The target was a helix-turn-helix transcriptional regulator from Bdellovibrionota, a member of a broad class of proteins best known for binding DNA, and the chain modelled may be only one domain of it.

Target sequence: MSKIKLQDILKVELKVRKLTLNSLAKECSIPPSVLHGWLHGTLPSAKNLHHVKTLSEHLEISIDKLLFGGRASEQQKLILFQSTFTDGKAQYKVTVEKIN

The binder was an antibody Fv, a heavy-chain variable domain paired with a light-chain one, and its residues are numbered sequentially along each chain.

Starting binder, heavy chain then light chain: VH: QVQLKQSGPGLVQPSQSLSITCTVSGFPVSKAYYHWVRQSPGKGLEWLGVIDRKGDTKYNTPFTSRLSINKDNSKSQVFFKMNSLQSNDTAIYYCARTPLSNDNYFAYWGQGTLVTVSA VL: DILLTQSPVILSVSPGERVSFSCRASQSIDKRLHWYQQRTNGSPRLLIKYASILMDGIPSRFSGSGSGTDFTLSINSVESEDIADYYCQQGESLPLTFGAGTKLELK

Folding the sequences together gives this model.
Amino acid sequence: MSKIKLQDILKVELKVRKLTLNSLAKECSIPPSVLHGWLHGTLPSAKNLHHVKTLSEHLEISIDKLLFGGRASEQQKLILFQSTFTDGKAQYKVTVEKIN
Amino acid sequence: QVQLKQSGPGLVQPSQSLSITCTVSGFPVSKAYYHWVRQSPGKGLEWLGVIDRKGDTKYNTPFTSRLSINKDNSKSQVFFKMNSLQSNDTAIYYCARTPLSNDNYFAYWGQGTLVTVSA
Amino acid sequence: DILLTQSPVILSVSPGERVSFSCRASQSIDKRLHWYQQRTNGSPRLLIKYASILMDGIPSRFSGSGSGTDFTLSINSVESEDIADYYCQQGESLPLTFGAGTKLELK
Repeated sequence: MSKIKLQDILKVELKVRKLTLNSLAKECSIPPSVLHGWLHGTLPSAKNLHHVKTLSEHLEISIDKLLFGGRASEQQKLILFQSTFTDGKAQYKVTVEKIN
Repeated sequence: QVQLKQSGPGLVQPSQSLSITCTVSGFPVSKAYYHWVRQSPGKGLEWLGVIDRKGDTKYNTPFTSRLSINKDNSKSQVFFKMNSLQSNDTAIYYCARTPLSNDNYFAYWGQGTLVTVSA
Repeated sequence: DILLTQSPVILSVSPGERVSFSCRASQSIDKRLHWYQQRTNGSPRLLIKYASILMDGIPSRFSGSGSGTDFTLSINSVESEDIADYYCQQGESLPLTFGAGTKLELK
């Protein structure tokens, strides 16, 4: 079972950016109490899980890495092709990865 | 996912103006910071300026007299205009973004717009 | 302005070799040094932020180190798809500045 890494990741990101928790909360429009809880080990709940996505978007860290630190062993992903296109109604993203 | 799409390449005559539109999807334009960077054989990668969430700008010193960056939050567009182009302004021009005020690295870039200034 | 000096200008290696790219800043930039890969006809691709934090989707053979003025990007075992230009960029102060780049090529 994967260990939740959100607390550790958030600590690192605040430190490298030299941001306070309140400044990050303000820029992301996330309640400071939510970030405070996460910074001190509280896990995301159903009520505030959407803020994990918001944090992921602002920190530019995937939700998988933000919550779980990535896989236990470093995953070697080779992206062979990545493109986004539209048919005028929707956007589509194609990613081709070398898994092995 | 955030995407930045730039208007197409341009051929510009000397002393004319350059306009590039960067259309942003996947994140509100109003909640991020947009930079312009160009790449030329003579000077490599060169930062040109930034527009913040409020629409205030900062420009690299050599460009302050001829560069204008604007945006339209409702259209999800950022506009780049540079006046009085000369041959040494031939470059690929990129828009790029940062989501936080203290982040000065670029995970998202436009595809680039090749601008050629005729001799 | 903060000057970034990259060395060498060209790295010629065989596949599987370890390589290191150097970037030196004209004044301390703490850890606000970022590394980019640019393939022919492509936009710059962010590899590493804040000197050592590997971006999602970047292979683990890439790593970065350094603080202050001296920074290193490393590839443990070069693969053919790593052939590109590599740039460092400082994010400490405006104007933001880039190094002149190091070209990685195969022997």

The site on the target combined helical residues, from Val12 to Arg17 and from Leu24 to Cys28, with the loop residues Lys18 and Leu19 and a second stretch from Glu57 to Lys65. It was a charged surface with small greasy patches: acids at Glu13, Glu27, Glu57 and Glu60, bases at Arg17, Lys18 and Lys65, and Val16 and Leu24 among them. The starting heavy chain covered the Glu27, His58 and Glu60 side, mostly through CDR-H3, while the light chain covered Glu13, Val16, Lys18 and the Ser62 loop. Everything here was computed rather than measured: the structures were modelled, and binding effects were judged in silico from how a model rated each interface.

The first design paired P99M in heavy-chain CDR-H3 with R32Q in light-chain CDR-L1. Benchmarked against the starting binder, the P99M and R32Q variant was predicted to rank higher for binding, and it became the incumbent. Met99 kept the contacts of Pro99 with the target's His58 and Glu60. Arg32 had hydrogen-bonded to the backbone of Arg17 while sitting near Lys18, a like charge; Gln32 bonded to the backbone of Val16 instead. Losing that repulsion may have helped, though the two changes were never separated.

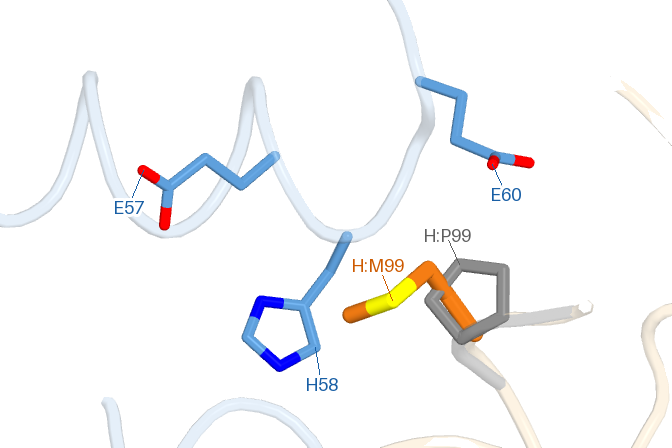
Close-up of heavy-chain P99M, with the old side chain in gray, the new one in orange and the target's Glu57, His58 and Glu60 in blue. The close-ups each come from a single predicted structure, whose polar contacts are dashed; the description keeps to bonds found in a majority of the models.

The next design tried M99R at the same heavy-chain position; binding to the target dropped sharply, per the model, and the incumbent stayed. Met99 had rested against His58 and Glu60. Arg99 lay against Glu57 and His58 and added hydrogen bonds to the His58 side chain and the Glu57 backbone. On paper that is a richer set of contacts, so the contacts do not explain the fall.

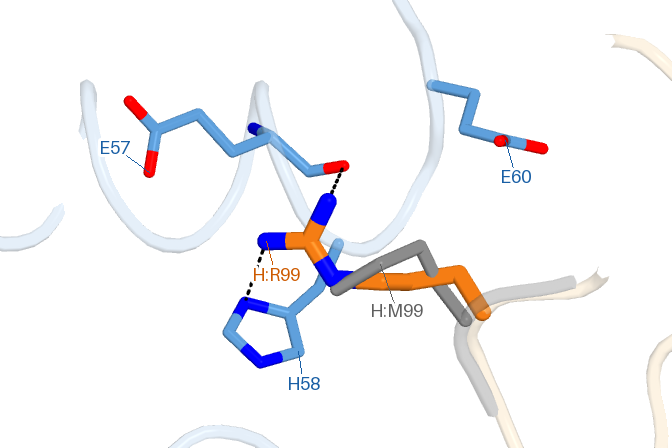
Close-up of heavy-chain M99R, with the target's Glu57, His58 and Glu60.

Next came Y50R, in light-chain CDR-L2. Predicted affinity for the target after Y50R: greatly reduced, so the incumbent was kept. Tyr50 had laid its ring against Val16 and Arg17. Arg50 still touched Val16 and gained a salt bridge with Glu13, but it also put a positive charge near Arg17. The binder shifted in the modelled pose, light-chain Lys49 lost its own salt bridge with Glu13, and heavy-chain Tyr105 let go of Arg17. Repulsion from Arg17 is a plausible cause.

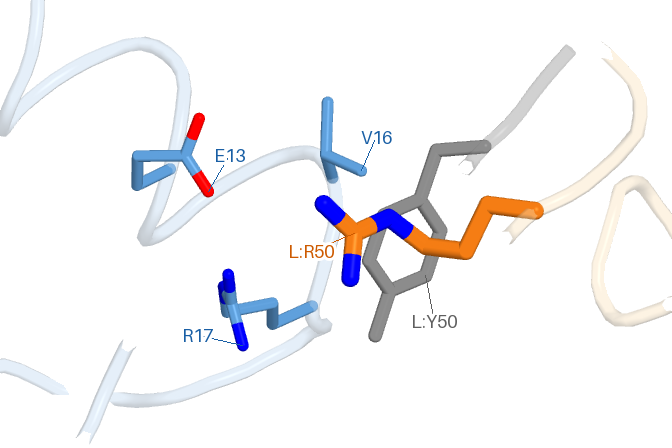
Close-up of light-chain Y50R, with the target's Glu13, Val16 and Arg17.

Another design joined L100H in heavy-chain CDR-H3 to E92W in light-chain CDR-L3. With L100H and E92W, the binder may well bind the target far less avidly, according to the model, and the incumbent was unchanged. Leu100 had been buried among Arg17, Leu24, Glu27 and His58, and Glu92 had formed a salt bridge with Lys18. The model could not place the altered binder with confidence, so its new contacts cannot be read. Swapping a greasy side chain for a polar one and an acid for a neutral ring probably cost something, but the shares are unknown.

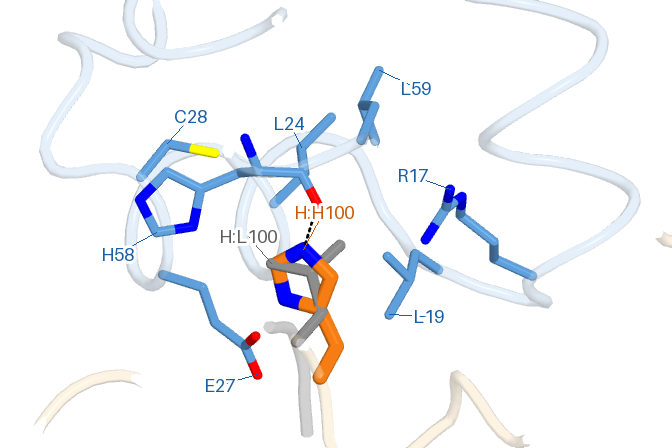
Close-up of heavy-chain L100H, with the target's Arg17, Leu19, Leu24, Glu27, Cys28, His58 and Leu59.

The following design carried D56W, in light-chain CDR-L2. Benchmarked against the incumbent, the D56W variant was predicted to rank lower for binding and was not carried forward. Asp56 had hydrogen-bonded to both the side chain and the backbone of Ser62. Trp56 still leaned on Ser62 but made neither bond. A large, mostly nonpolar ring was likely a poor substitute for a small acid beside this polar loop.

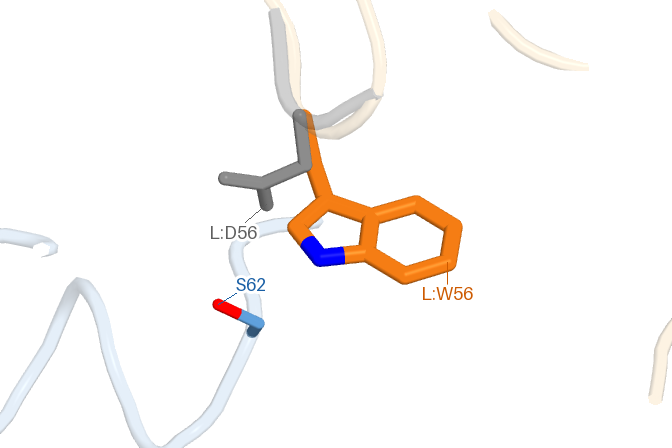
Close-up of light-chain D56W, with the old binder laid onto the new pose and the target's Ser62 shown.

Two neighbors at the tip of CDR-H3 changed together next, as heavy-chain S101E and N102Y. Binding to the target dropped, per the model, leaving the incumbent in place. Ser101 had hydrogen-bonded to Glu27 through both its backbone and its side chain, and Asn102 had rested on Leu19. Glu101 instead brought one acid up to another at Glu27, while Tyr102 found no lasting contact. Repulsion at Glu27 may well have contributed, but the pair was not split.

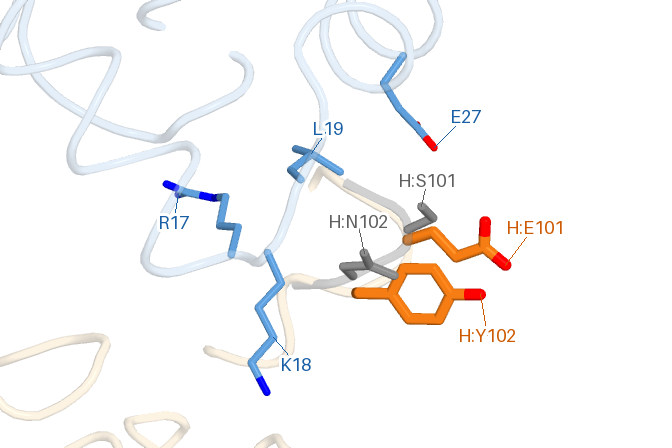
Close-up of heavy-chain S101E and N102Y, with the target's Arg17, Lys18, Leu19 and Glu27.

Then R97H and A107N were made, both in heavy-chain CDR-H3. Predicted affinity for the target after R97H and A107N: reduced, and the incumbent held. Arg97 had formed a salt bridge with Glu60; His97 made no steady contact. Asn107 did better than Ala107, which had scarcely met Glu60, by packing there and adding a hydrogen bond. Tyr105, however, lost its packing on Arg17 and its bond to the Leu59 backbone. One reading is that the new hydrogen bond did not make up for the lost charge pair.

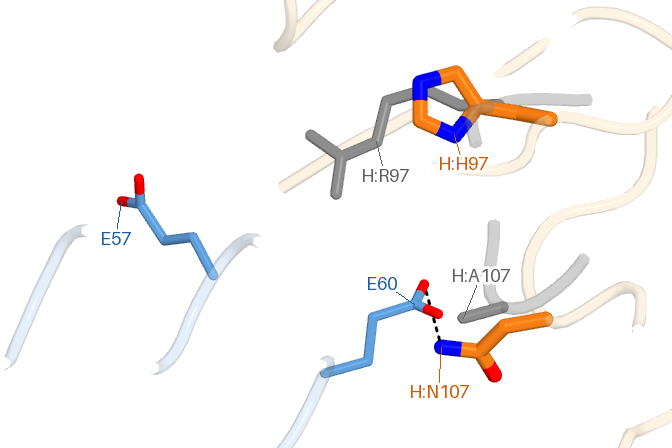
Close-up of heavy-chain R97H and A107N, with the target's Glu57 and Glu60.

A further design combined heavy-chain R97K with light-chain Y50D. With R97K and Y50D, the binder may well bind the target much less avidly, by the model's estimate, and the incumbent remained. Before the changes, Arg97 paired with Glu60 and Tyr50 covered Val16 and Arg17. No reliable pose emerged afterward, so neither new side chain can be assigned a contact. Lysine keeps the positive charge at position 97, whereas aspartate removes the ring at position 50; that makes the loss of Tyr50 a reasonable suspect, not a proven one.

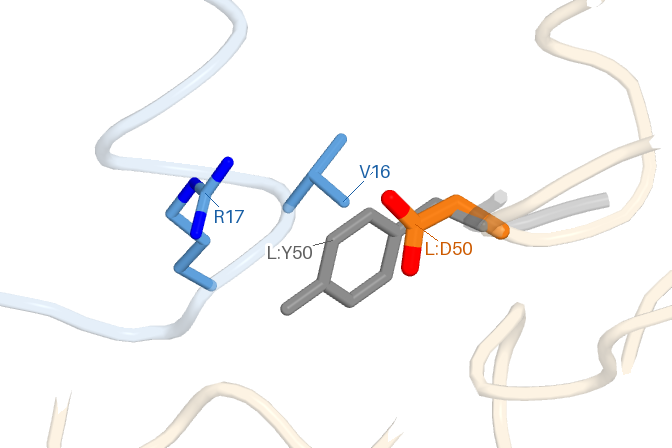
Close-up of light-chain Y50D, with the target's Val16 and Arg17.

Position 97 changed again in a design with R97Y and N102T, both in heavy-chain CDR-H3. Benchmarked against the incumbent, the R97Y and N102T variant was predicted to rank far lower for binding and was set aside. Tyr97 only grazed Glu60, where Arg97 had made a salt bridge. Thr102 kept the contact with Leu19 that Asn102 had made. Tyr105 again lost Arg17 and the Leu59 backbone, although light-chain Asp56 gained a salt bridge with Lys65. The missing positive charge opposite Glu60 probably mattered, with the usual caution about a paired change.

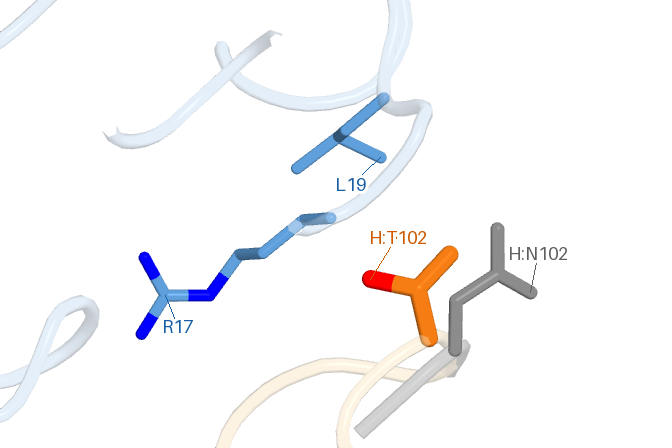
Close-up of heavy-chain N102T, with the old binder laid onto the new pose and the target's Arg17 and Leu19 shown.

The next design put R53L in heavy-chain CDR-H2 and Y50N in light-chain CDR-L2. Binding to the target dropped steeply, per the model, and the incumbent stood. Arg53 had formed a salt bridge with Glu27, and Tyr50 had covered Val16 and Arg17. The modelled pose was again too uncertain to show what replaced those contacts. Leucine cannot pair with an acid and asparagine has no ring, so either change could have hurt.

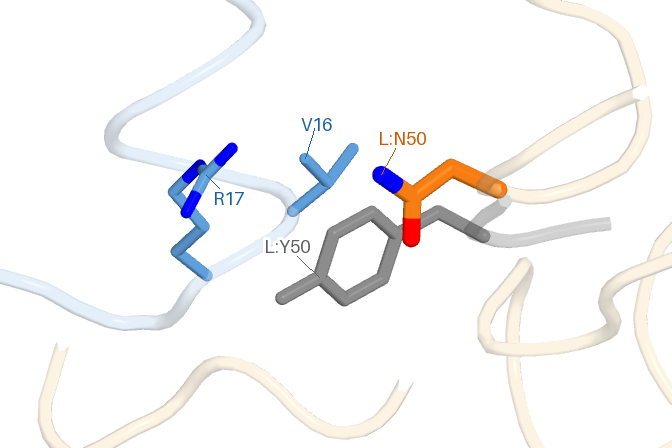
Close-up of light-chain Y50N, with the target's Val16 and Arg17.

After that came Y108D, near the end of heavy-chain CDR-H3. Predicted affinity for the target after Y108D: reduced, so nothing was carried forward. Tyr108 had only skimmed Glu60. Asp108 set a negative charge near that same acid, and Tyr105 lost its bond to the Leu59 backbone, while Arg53 gained one to the backbone of Glu27. Repulsion between the two acids is the likeliest reason.

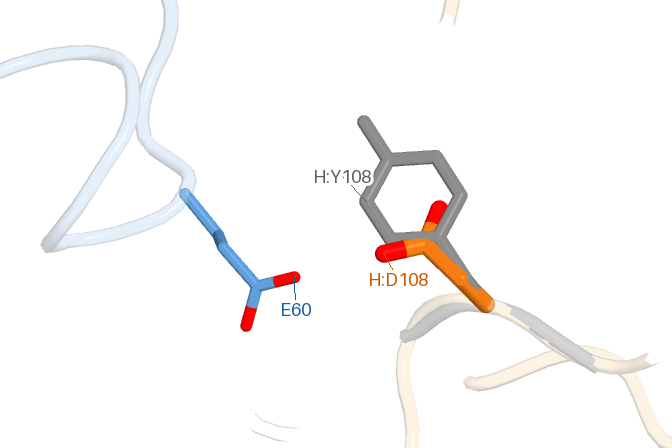
Close-up of heavy-chain Y108D, with the old binder laid onto the new pose and the target's Glu60 shown.

Light-chain position 56 was then revisited with D56E. With D56E, the binder may well bind the target more avidly, the model indicated, and this design became the new incumbent. Glu56 kept both hydrogen bonds of Asp56 to Ser62 and also reached Lys65. Some contacts nearby disappeared: Tyr105 and light-chain Lys49 each lost a bond to the Leu59 backbone, and Leu54 lost a backbone bond to Lys65. The longer acid, with the same charge, probably suited the space between Ser62 and the basic Lys65.

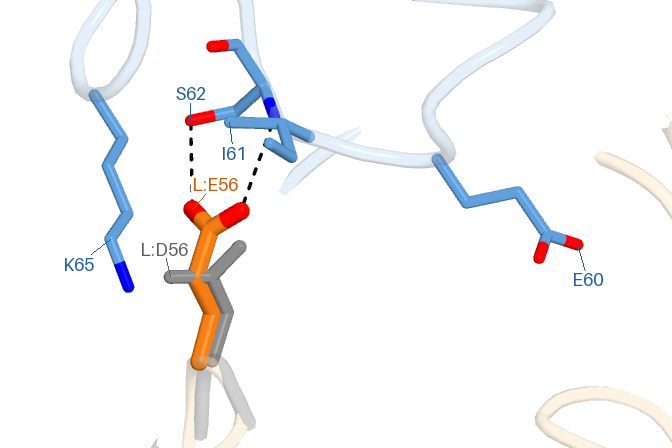
Close-up of light-chain D56E, with the old binder laid onto the new pose and the target's Glu60, Ile61, Ser62 and Lys65 shown.

The following design combined D103K in heavy-chain CDR-H3 with K31Q in light-chain CDR-L1. Benchmarked against the incumbent, the D103K and K31Q variant was predicted to rank higher for binding and took its place. Asp103 had paired with Arg17 but also sat near the like-charged Glu60; Lys103 made no steady contact. Gln31 just reached Val16, where Lys31 had touched nothing consistently. Ser101 lost its bonds to Glu27 and Asn102 its contact with Leu19, while Tyr105 regained the Leu59 backbone. Relief from Glu60 may have helped, but the contacts do not fully account for the gain.

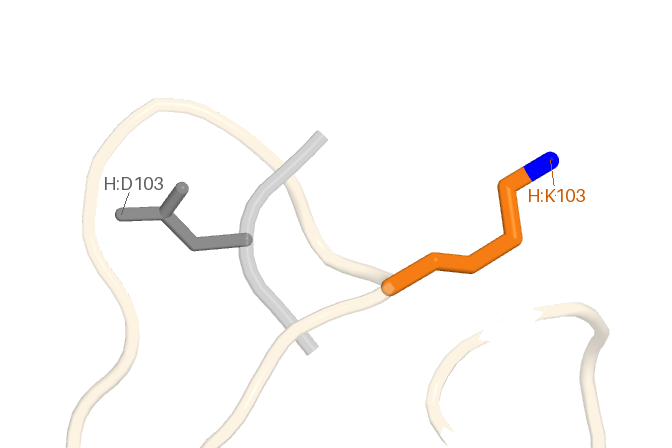
Close-up of heavy-chain D103K, with the old binder laid onto the new pose and no target residue close enough to be drawn.

Next, Y105Q in heavy-chain CDR-H3 was joined to K49R in the light-chain framework beside CDR-L2. Binding to the target dropped, per the model, and the incumbent was retained. Tyr105 had packed on Arg17 and hydrogen-bonded to Arg17, Glu60 and the Leu59 backbone. Gln105 held none of these, and the pose shifted. Arg49 kept the salt bridge of Lys49 with Glu13, as well as its closeness to Arg17. The loss of the tyrosine ring therefore looks the more likely cause, though it was not isolated.

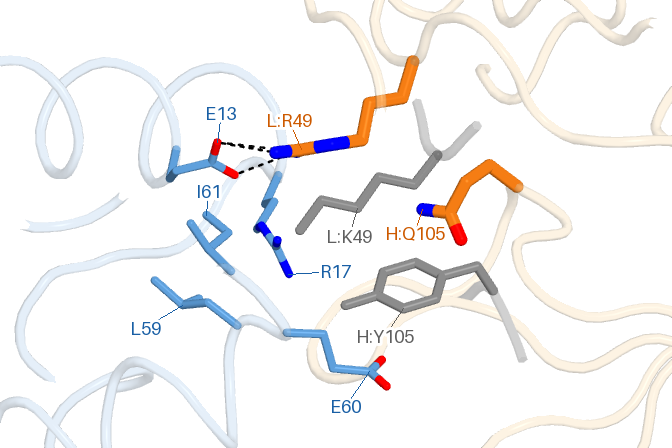
Close-up of light-chain K49R and heavy-chain Y105Q, with the target's Glu13, Arg17, Leu59, Glu60 and Ile61.

Light-chain position 49 was next changed alone, as K49T. Predicted affinity for the target after K49T: greatly reduced, and the incumbent was kept. Thr49 touched nothing steadily, so the salt bridge with Glu13 was gone. The pose moved, and Tyr105 lost its packing on Arg17 and its bond to the Leu59 backbone, while Asn102 picked up bonds to the backbones of Arg17 and Lys18. A short, uncharged side chain probably could not replace the lysine's charge opposite Glu13.

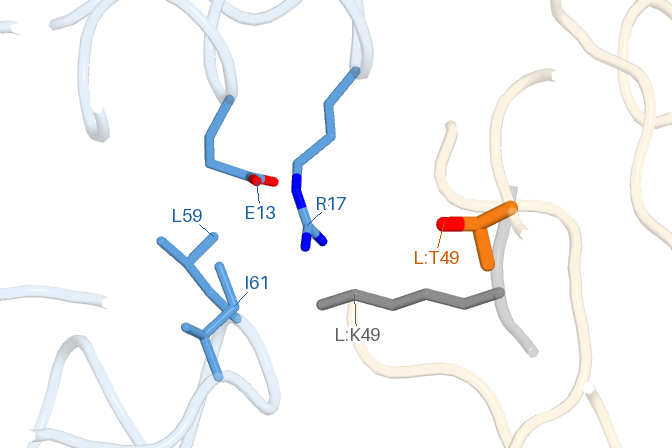
Close-up of light-chain K49T, with the target's Glu13, Arg17, Leu59 and Ile61.

Another design paired heavy-chain Y105A with light-chain E56D. With Y105A and E56D, the binder may well bind the target far less avidly, in the model's view, and the incumbent was not replaced. Ala105 hardly met Glu60 and lost everything else Tyr105 had held. Asp56 kept its bonds to Ser62 but no longer reached Lys65. Ser101 regained its bonds to Glu27, yet Lys49 lost its salt bridge with Glu13. Removing the large ring probably weighed heavily, although the shorter acid may have added to the loss.

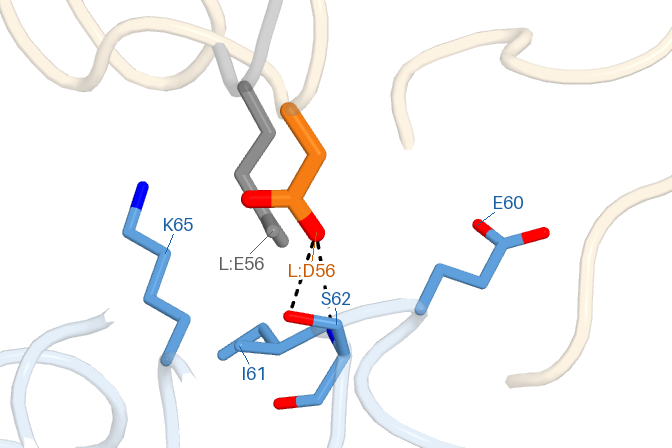
Close-up of light-chain E56D, with the target's Glu60, Ile61, Ser62 and Lys65.

The overall best was therefore the design that introduced D103K and K31Q, which also carried P99M, R32Q and D56E. It was predicted to rank far above the starting binder.

Best binder, heavy chain then light chain: VH: QVQLKQSGPGLVQPSQSLSITCTVSGFPVSKAYYHWVRQSPGKGLEWLGVIDRKGDTKYNTPFTSRLSINKDNSKSQVFFKMNSLQSNDTAIYYCARTMLSNKNYFAYWGQGTLVTVSA VL: DILLTQSPVILSVSPGERVSFSCRASQSIDQQLHWYQQRTNGSPRLLIKYASILMEGIPSRFSGSGSGTDFTLSINSVESEDIADYYCQQGESLPLTFGAGTKLELK

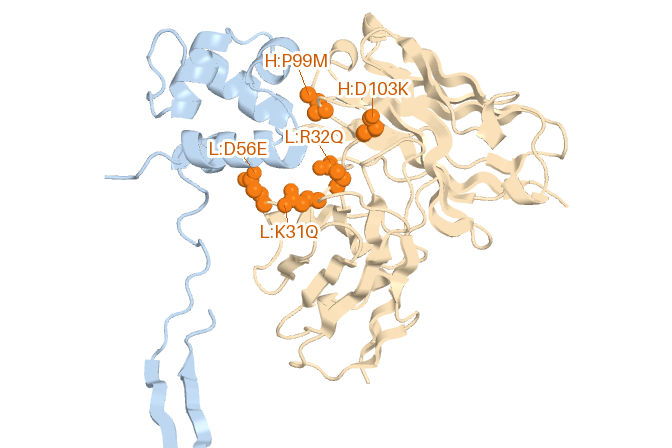
The whole final complex, with the target in pale blue, the binder in pale orange and the side chains that differ from the start as orange spheres.

Taken together, the predictions favor a binder that matches this target's charges one by one and covers its greasy patches. On the light chain, position 50 wants tyrosine against Val16 and Arg17: arginine failed there alone, and aspartate and asparagine failed in company. Position 49 wants a positive charge facing Glu13; threonine lost it, while arginine preserved the contact in a weaker design that had also lost Tyr105. Position 56 wants an acid, preferably glutamate, to hold Ser62 and reach Lys65, and not a bulky ring.

On the heavy chain, Tyr105 appears to be a hub for Arg17, Leu59 and Glu60, and both replacements did worse, though always alongside a second change. Arg97 opposite Glu60, Arg53 opposite Glu27 and Leu100 in its pocket look worth keeping, with the same reservation. Position 99 favors methionine over arginine, for reasons the contacts leave open. Fresh acids near Glu27 or Glu60 are best avoided, as Y108D suggested on its own and S101E in combination. Contacts at Ser101 and Asn102 seem less essential, since the best design lost them and was still predicted to improve.